Side-Chain Recognition Between a Nanobody and UPF0102 Protein EW093_15355

The starting design was a 123-residue nanobody that lay side-on against the Spirochaetaceae UPF0102 protein EW093_15355, or possibly one domain of it. Binding effects were inferred from computed models of the complex and their ratings, so neither structures nor outcomes were measured.

Target sequence: MGSYEKGYSGESCACEYLKKKNYDIIKRNFRCRYGEVDIIIYKDGELAFVEVKTWDTLDSFDLSYVINRKKQKRITNASAVFLRDYKGEYTSIRFDVLLLKSNKTVFEYYTNIYMENGLP

Starting binder: QVQLQESGGGLVQAGGSLRLSCTTSGLSYSSRAISWFRQAPGEEREFVGAIRLAVGRTDYADSVKGRFTISRDNAKNTFYLQMNSLKTEDTAVYYCAALNRFGDVGIEYTQYWGQGTQVTVSS

A model of the two together, with the target as the first chain:
């Protein structure tokens, strides 16, 4: 068994879910010196930078875990790097969180979960 | 469509108190939570606290527990952030946000943001 990175099989489940919602998958596992983004998707002029997390807690929906994004800087820095060389059309960007259960099913999907800090 | 407007920010001495208001329109049965965030200059936006609309449960960031309290006035469609024992570290622009379920799927949400109100805590 090779090493299992965060979201390897879960990321595939997330991608299948997003495709069923008619998102185009632009990039998976984008990484740079300044950060990383699990999935980059596109629909209707909007690019979304999606973090995929496994959420095993059934009964205690804790908004602080979903909304308190201590890694925002890494994701926004990575998005800026991605956009610098991106040639596709877009009019806006957003940042999303997609939660999986440990059984690799989508539990909840949160869009626009935090605002961009202005410039990249 | 949900709209939020913060008010009540200002200058306050450390140790003092301030109450912020978040006036809302367009909330519905699809609205799950009202949250407060803050962003200090040069920092990432951070979660402050939230109230779950169906059951009224509140949750707070560790840095503000015991000092900040969220409440609501249903008659005025307004949510409050009561901030007590303020510290200079609490200086930030404060935002309220609404987390709404959308579509027919039942597991998809989007967040609507207010425009923010400045809180400055002087020593």
């Amino acid at each position: 068994m090779g090493s299992y990175e965060k979201g390897y099989s879960g990321e595939s489940c997330a991608c299948e879910y997003l495709k069923k919602k008619n998102y185009d998958i632009i990039k998976r596992n984008f990484r740079c010196r300044y950060g990383e983004v699990d999935i980059i998707i596109y629909k209707d002029g909007e690019l979304a930078f999606v973090e995929v997390k496994t959420w095993d807690t059934l009964d205690s929906f804790d908004l602080s875990y979903v909304i308190n994004r201590k890694k925002q800087k890494r994701i926004t820095n990575a998005s800026a790097v991605f956009l610098r060389d991106y040639k596709g059309e877009y009019t806006s960007i957003r940042f999303d969180v997609l939660l999986l259960k440990s059984n690799k099913t989508v539990f909840e999907y949160y869009t626009n979960i935090y605002m961009e800090n202005g410039l990249p | 469509q949900v709209q939020l407007q913060e008010s009540g920010g200002g200058l306050v001495q450390a140790g003092g108190s301030l109450r912020l208001s978040c006036t809302t329109s367009g909330l519905s049965y699809s609205s799950r939570a009202i949250s407060w965030f803050r962003q200090a200059p040069g920092e990432e936006r951070e979660f402050v606290g939230a109230i779950r609309l169906a059951v009224g449960r509140t949750d707070y960031a560790d840095s503000v527990k015991g000092r900040f309290t969220i409440s609501r006035d249903n008659a005025k469609n307004t949510f409050y952030l009561q901030m007590n024992s303020l510290k200079t570290e609490d200086t930030a622009v404060y935002y309220c946000a609404a987390l709404n379920r959308f579509g027919d799927v039942g597991i998809e949400y989007t967040q609507y943001w207010g425009q923010g109100t400045q809180v400055t805590v002087s020593s």

Numbering is sequential along each chain, with no antibody scheme applied. Binder CDR3 residues 107 to 111 ran alongside a target strand, making backbone hydrogen bonds to target Y109 and T111. Binder framework residues F37 and F47 covered the target helix bearing L63, S64 and I67, while binder R45, Y95 and W113 gathered around target M115. Each step edited the best design so far, called the parent sequence.

Step 1. The edit N to Q at position 100, in CDR3, was favored by the calculation and entered the parent sequence. Glutamine keeps the amide and reaches slightly farther, but neither residue held a steady contact with the target. The contacts left the gain unexplained.

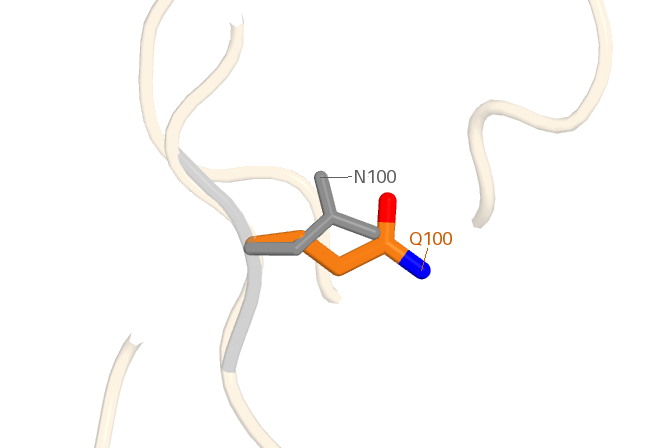
N to Q at position 100, with no target residue near enough to draw; close-ups show the old side chain in gray, the new in orange and target residues in blue. Dashes in these pictures mark polar contacts in a single prediction; the text follows the consensus of the predictions, so the two can differ.

Step 2. T to P at position 110, in CDR3, was strongly disfavored. The threonine had hydrogen-bonded to target T111, whereas the variant could not be placed with confidence. Proline lacks both a hydroxyl and a backbone NH, and its ring probably distorted a segment that paired with the target strand.

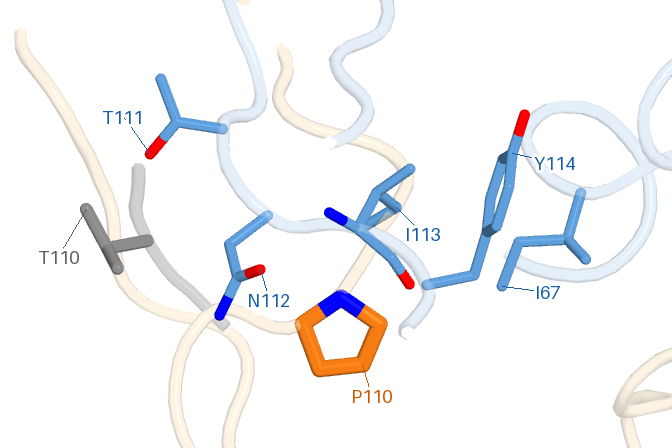
T to P at position 110 near target I67, T111, N112, I113 and Y114, with the variant overlaid on the earlier pose.

Step 3. Two CDR1 edits, R to M at position 32 and S to M at position 35, were together disfavored. The arginine had rested on target F61 and formed a salt bridge with target E108, and the serine had grazed target L63. Neither methionine made a lasting contact. Loss of the charge pair was a plausible cause, although the edits were not separated.

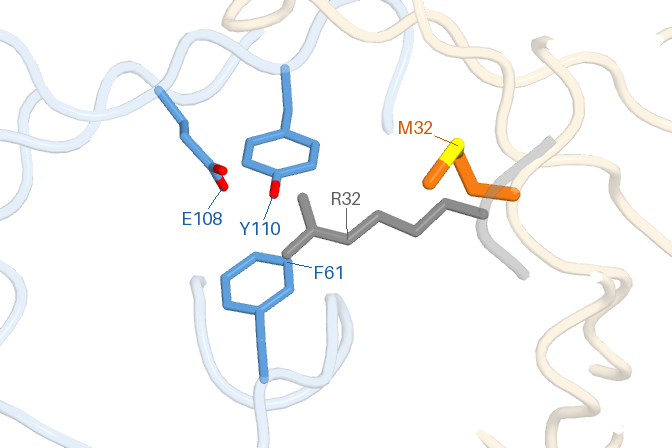
R to M at position 32, with target F61, E108 and Y110.

Step 4. The calculation strongly disfavored Y to T at position 109, in CDR3. The tyrosine had packed against target E108 and Y110 and hydrogen-bonded to the former, while its backbone paired with target Y109 and T111. No reliable pose emerged with threonine. Since threonine generally suits strands, the missing aromatic ring was the likelier problem.

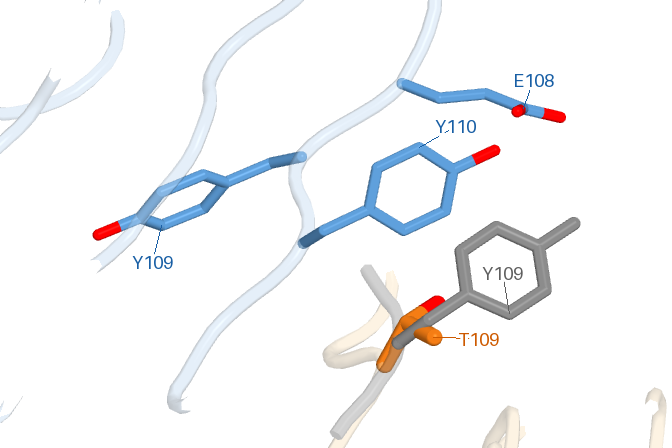
Y to T at position 109 near target E108, Y109 and Y110, with the variant overlaid on the earlier pose.

Step 5. I to M at position 107, in CDR3, was disfavored. Isoleucine had lain against target Y17, V106 and F107. Methionine preserved the backbone pairing with target Y109 but packed only on F107, suggesting that a compact, branched side chain fitted this hydrophobic patch better than a flexible one.

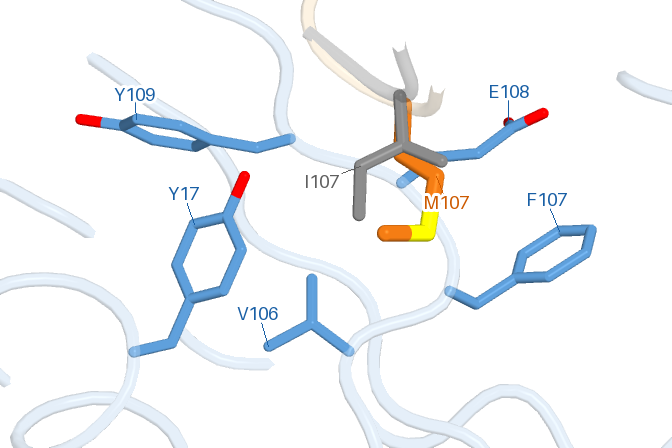
I to M at position 107, with target Y17, V106, F107, E108 and Y109.

Step 6. S to Y at position 35, in CDR1, was heavily disfavored by the calculation. Serine had only brushed target L63, and the tyrosine variant had no dependable pose. A bulky, rigid ring may have crowded the space beside the target helix.

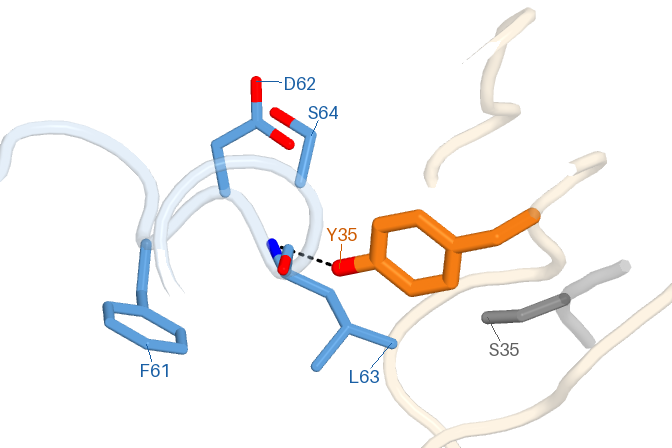
S to Y at position 35, with target F61, D62, L63 and S64.

Step 7. V to S at position 105, in CDR3, was favored and carried forward. Valine had made no steady contact, while the smaller, polar serine lightly touched target Y17 and K21. Elsewhere, binder R52 gained a salt bridge to target D62 and packing on L63, and binder F47 reached target N68. Binder E46 lost its salt bridge to target R69, and binder I107 left target V106. The benefit may have come from this wider resettling.

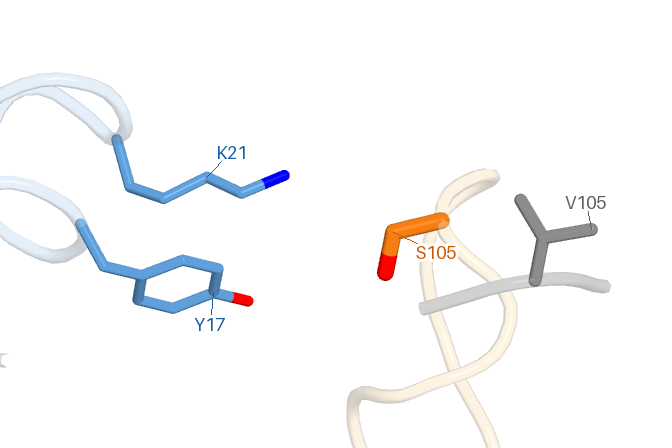
V to S at position 105 near target Y17 and K21, with the old binder overlaid on the new pose.

Step 8. The calculation disfavored Y to H at position 109. Histidine retained the backbone pairing and the packing on target Y110, but offered target E108 a hydrogen bond in place of packing. The binder R52 and F47 contacts gained in step 7 disappeared, although salt bridges formed to target R69. The smaller ring seemed only a partial substitute for tyrosine.

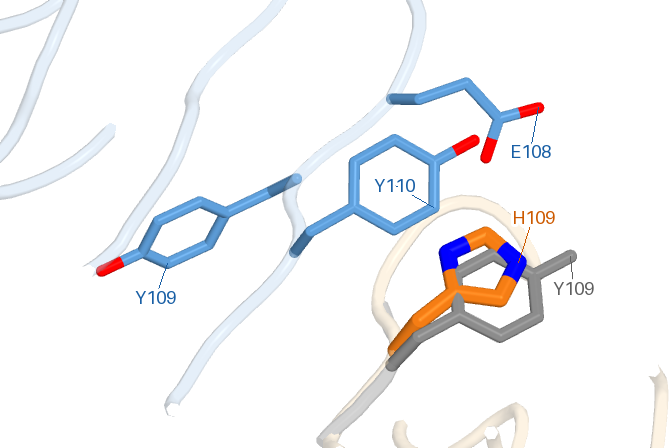
Y to H at position 109, with target E108, Y109 and Y110.

Step 9. R to V at position 52, in CDR2, was about neutral, and the parent sequence kept arginine. Valine still packed on target L63 but gave up the salt bridge to target D62 and a hydrogen bond to the backbone of target F61. Those polar contacts apparently added little, perhaps because water competed for them.

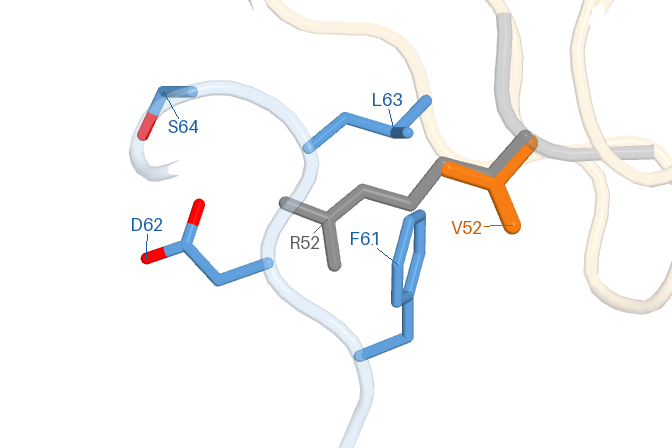
R to V at position 52, with target F61, D62, L63 and S64.

Step 10. S to G at position 30 and I to V at position 34, both in CDR1, were jointly favored and joined the parent sequence. Neither position engaged the target steadily before or after. Binder F37 even lost its packing on target I67, as did binder Q111 on target I113. The smaller residues may have eased the loop's conformation, but the contacts gave no explanation, and neither edit could be credited alone.

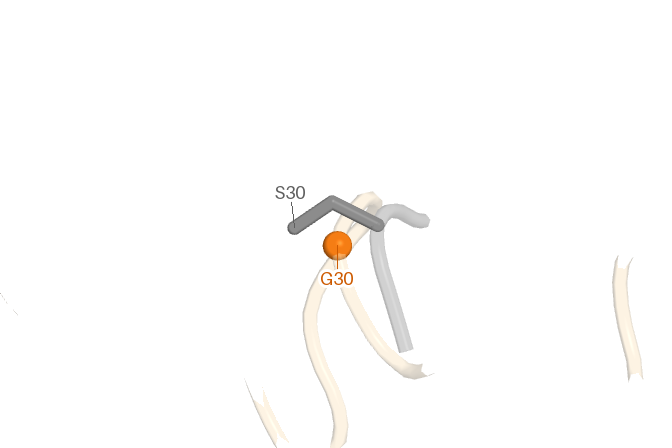
S to G at position 30, with no target residue near enough to draw.

Step 11. I to R at position 107 was disfavored. Arginine kept the strand pairing and hydrogen-bonded to the backbone of target V106, but surrendered isoleucine's packing on target Y17, V106, F107 and E108. As with methionine, a longer side chain covered less of the patch, which probably accounted for the decline.

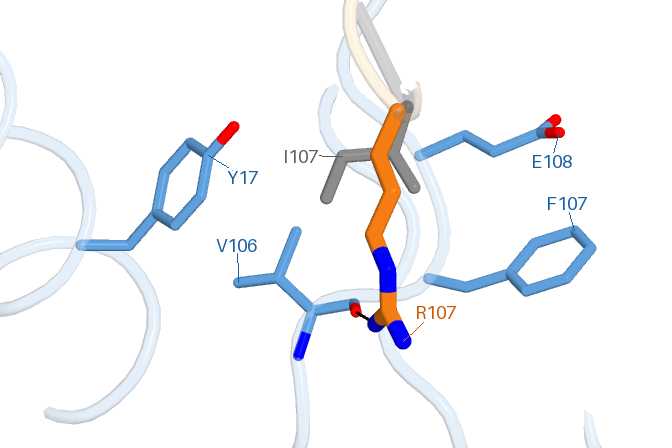
I to R at position 107, with target Y17, V106, F107 and E108.

Step 12. The calculation disfavored S to M at position 35 combined with R to W at position 52. Methionine packed on target L63 and I67, where serine had just skimmed I67. Tryptophan lay on target F61 and L63, giving up the salt bridge to D62. Meanwhile binder R32, E44 and T110 lost contacts with target L63, K73 and T111, respectively. The added bulk may have disturbed the fit, though neither edit could be singled out.

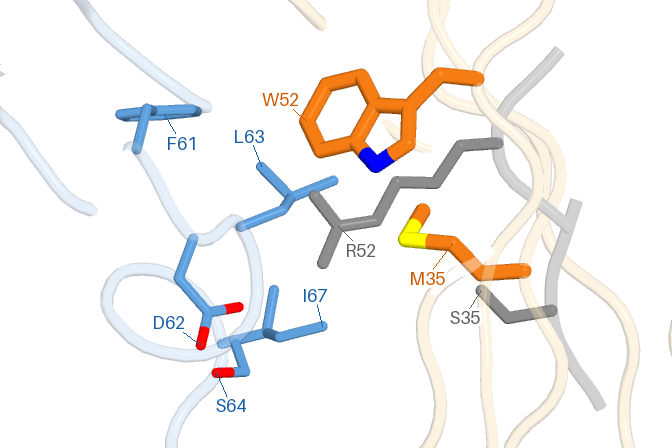
R to W at position 52 and S to M at position 35, with target F61, D62, L63, S64 and I67.

Step 13. R to I at position 32 was disfavored. Arginine had packed on target L63, formed a salt bridge with target E108 and hydrogen-bonded to target Y110, and isoleucine did none of these. Together with step 3, this suggested that the site called for both reach and positive charge.

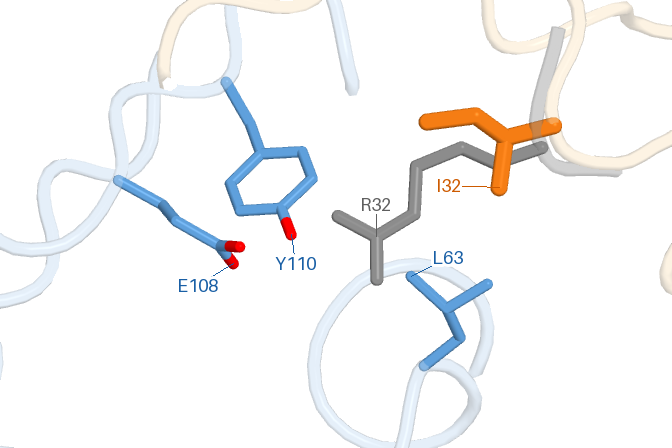
R to I at position 32, with target L63, E108 and Y110.

Step 14. A to G at position 50, in CDR2, together with S to K at position 105 was strongly disfavored. The light contacts of alanine with target I67 and of serine with target Y17 and K21 vanished. The pose shifted, separating binder R32 from target L63 and Y110, and binder F47 from target I67. Lysine may have been repelled by target K21, or glycine may have loosened CDR2; the paired edits left this open.

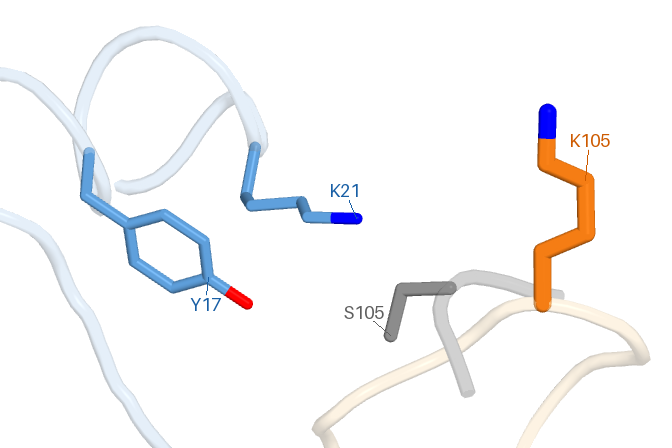
S to K at position 105, with target Y17 and K21.

Step 15. R to Q at position 52 was neither favored nor disfavored to any clear degree, and was not kept. Glutamine packed on target L63 and I67, while binder R57 took over the salt bridge to target D62. As with valine, a positive charge at position 52 appeared dispensable.

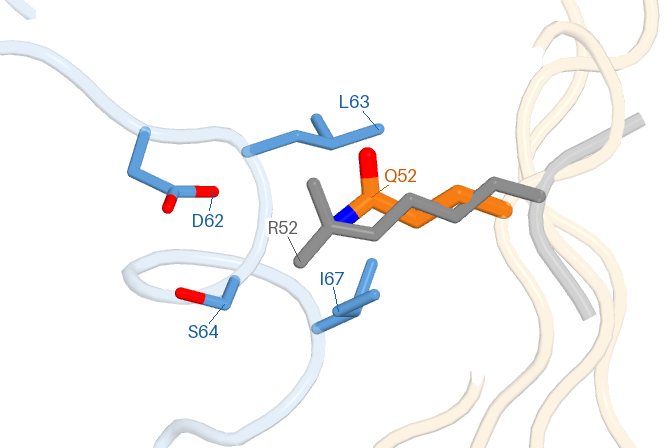
R to Q at position 52, with target D62, L63, S64 and I67.

Step 16. Y to D at position 109 was strongly disfavored by the calculation. The backbone pairing and packing on target Y110 survived, but a carboxylate now sat near target E108, where the ring had packed. Binder R32 also lost its hold on target L63 and Y110. Repulsion between like charges probably compounded the loss of the ring.

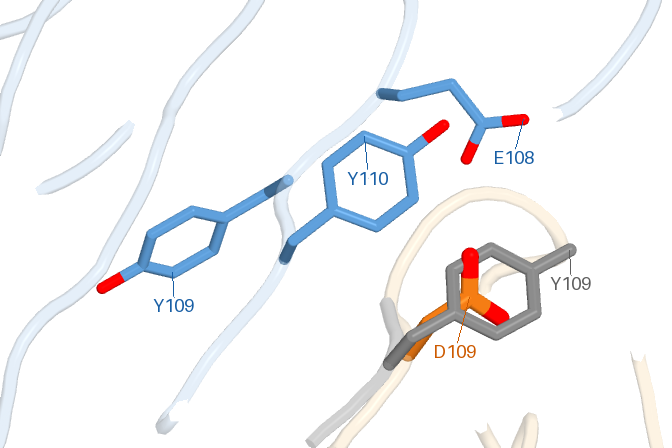
Y to D at position 109, with target E108, Y109 and Y110.

Step 17. The calculation disfavored A to S at position 33, in CDR1, paired with Q to N at position 111, in CDR3. Serine grazed target F61 and L63, whereas alanine had grazed target I67. Asparagine kept glutamine's backbone bonds to target T111 and N112 and added packing on I113. Binder R32, F47 and R52 lost contacts with target L63, N68 and D62, respectively, so the cost may have been indirect. It could not be assigned to either edit.

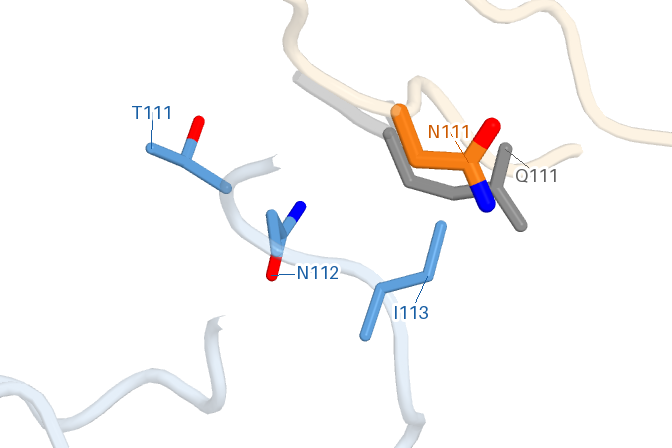
Q to N at position 111, with target T111, N112 and I113.

The best design was the parent sequence left by step 10, carrying G30, V34, Q100 and S105. The calculation favored it strongly over the start, with moderate confidence in the predicted interface.

Final binder: QVQLQESGGGLVQAGGSLRLSCTTSGLSYGSRAVSWFRQAPGEEREFVGAIRLAVGRTDYADSVKGRFTISRDNAKNTFYLQMNSLKTEDTAVYYCAALQRFGDSGIEYTQYWGQGTQVTVSS

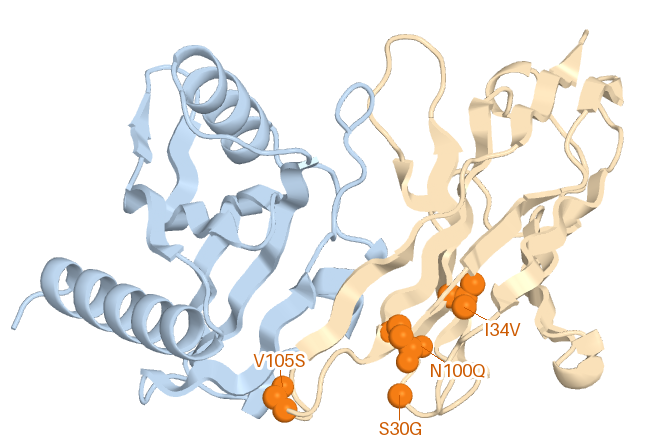
The whole final complex, with the target in pale blue, the binder in pale orange and side chains that differ from the start as orange spheres.

Against this target, the predictions favored an intact pairing between binder residues 107 to 111 and the target strand. The preferred side chains were branched, hydrophobic isoleucine at 107 beside target Y17 and F107, tyrosine at 109 over target E108 and Y110, and arginine at 32 to reach that same pair. Binder R45, Y95 and W113 stayed around target M115, and binder E108 stayed paired with target K21, although none was tested by editing. Position 52 tolerated valine or glutamine, each still touching target L63.

The predictions argued against proline at 110, long flexible side chains at 107, smaller or acidic residues at 109, uncharged hydrophobic residues at 32 and a bulky ring at 35. Every gain came from modest edits at positions with little or no target contact, so the calculation favored preserving the central contacts and adjusting the loops around them.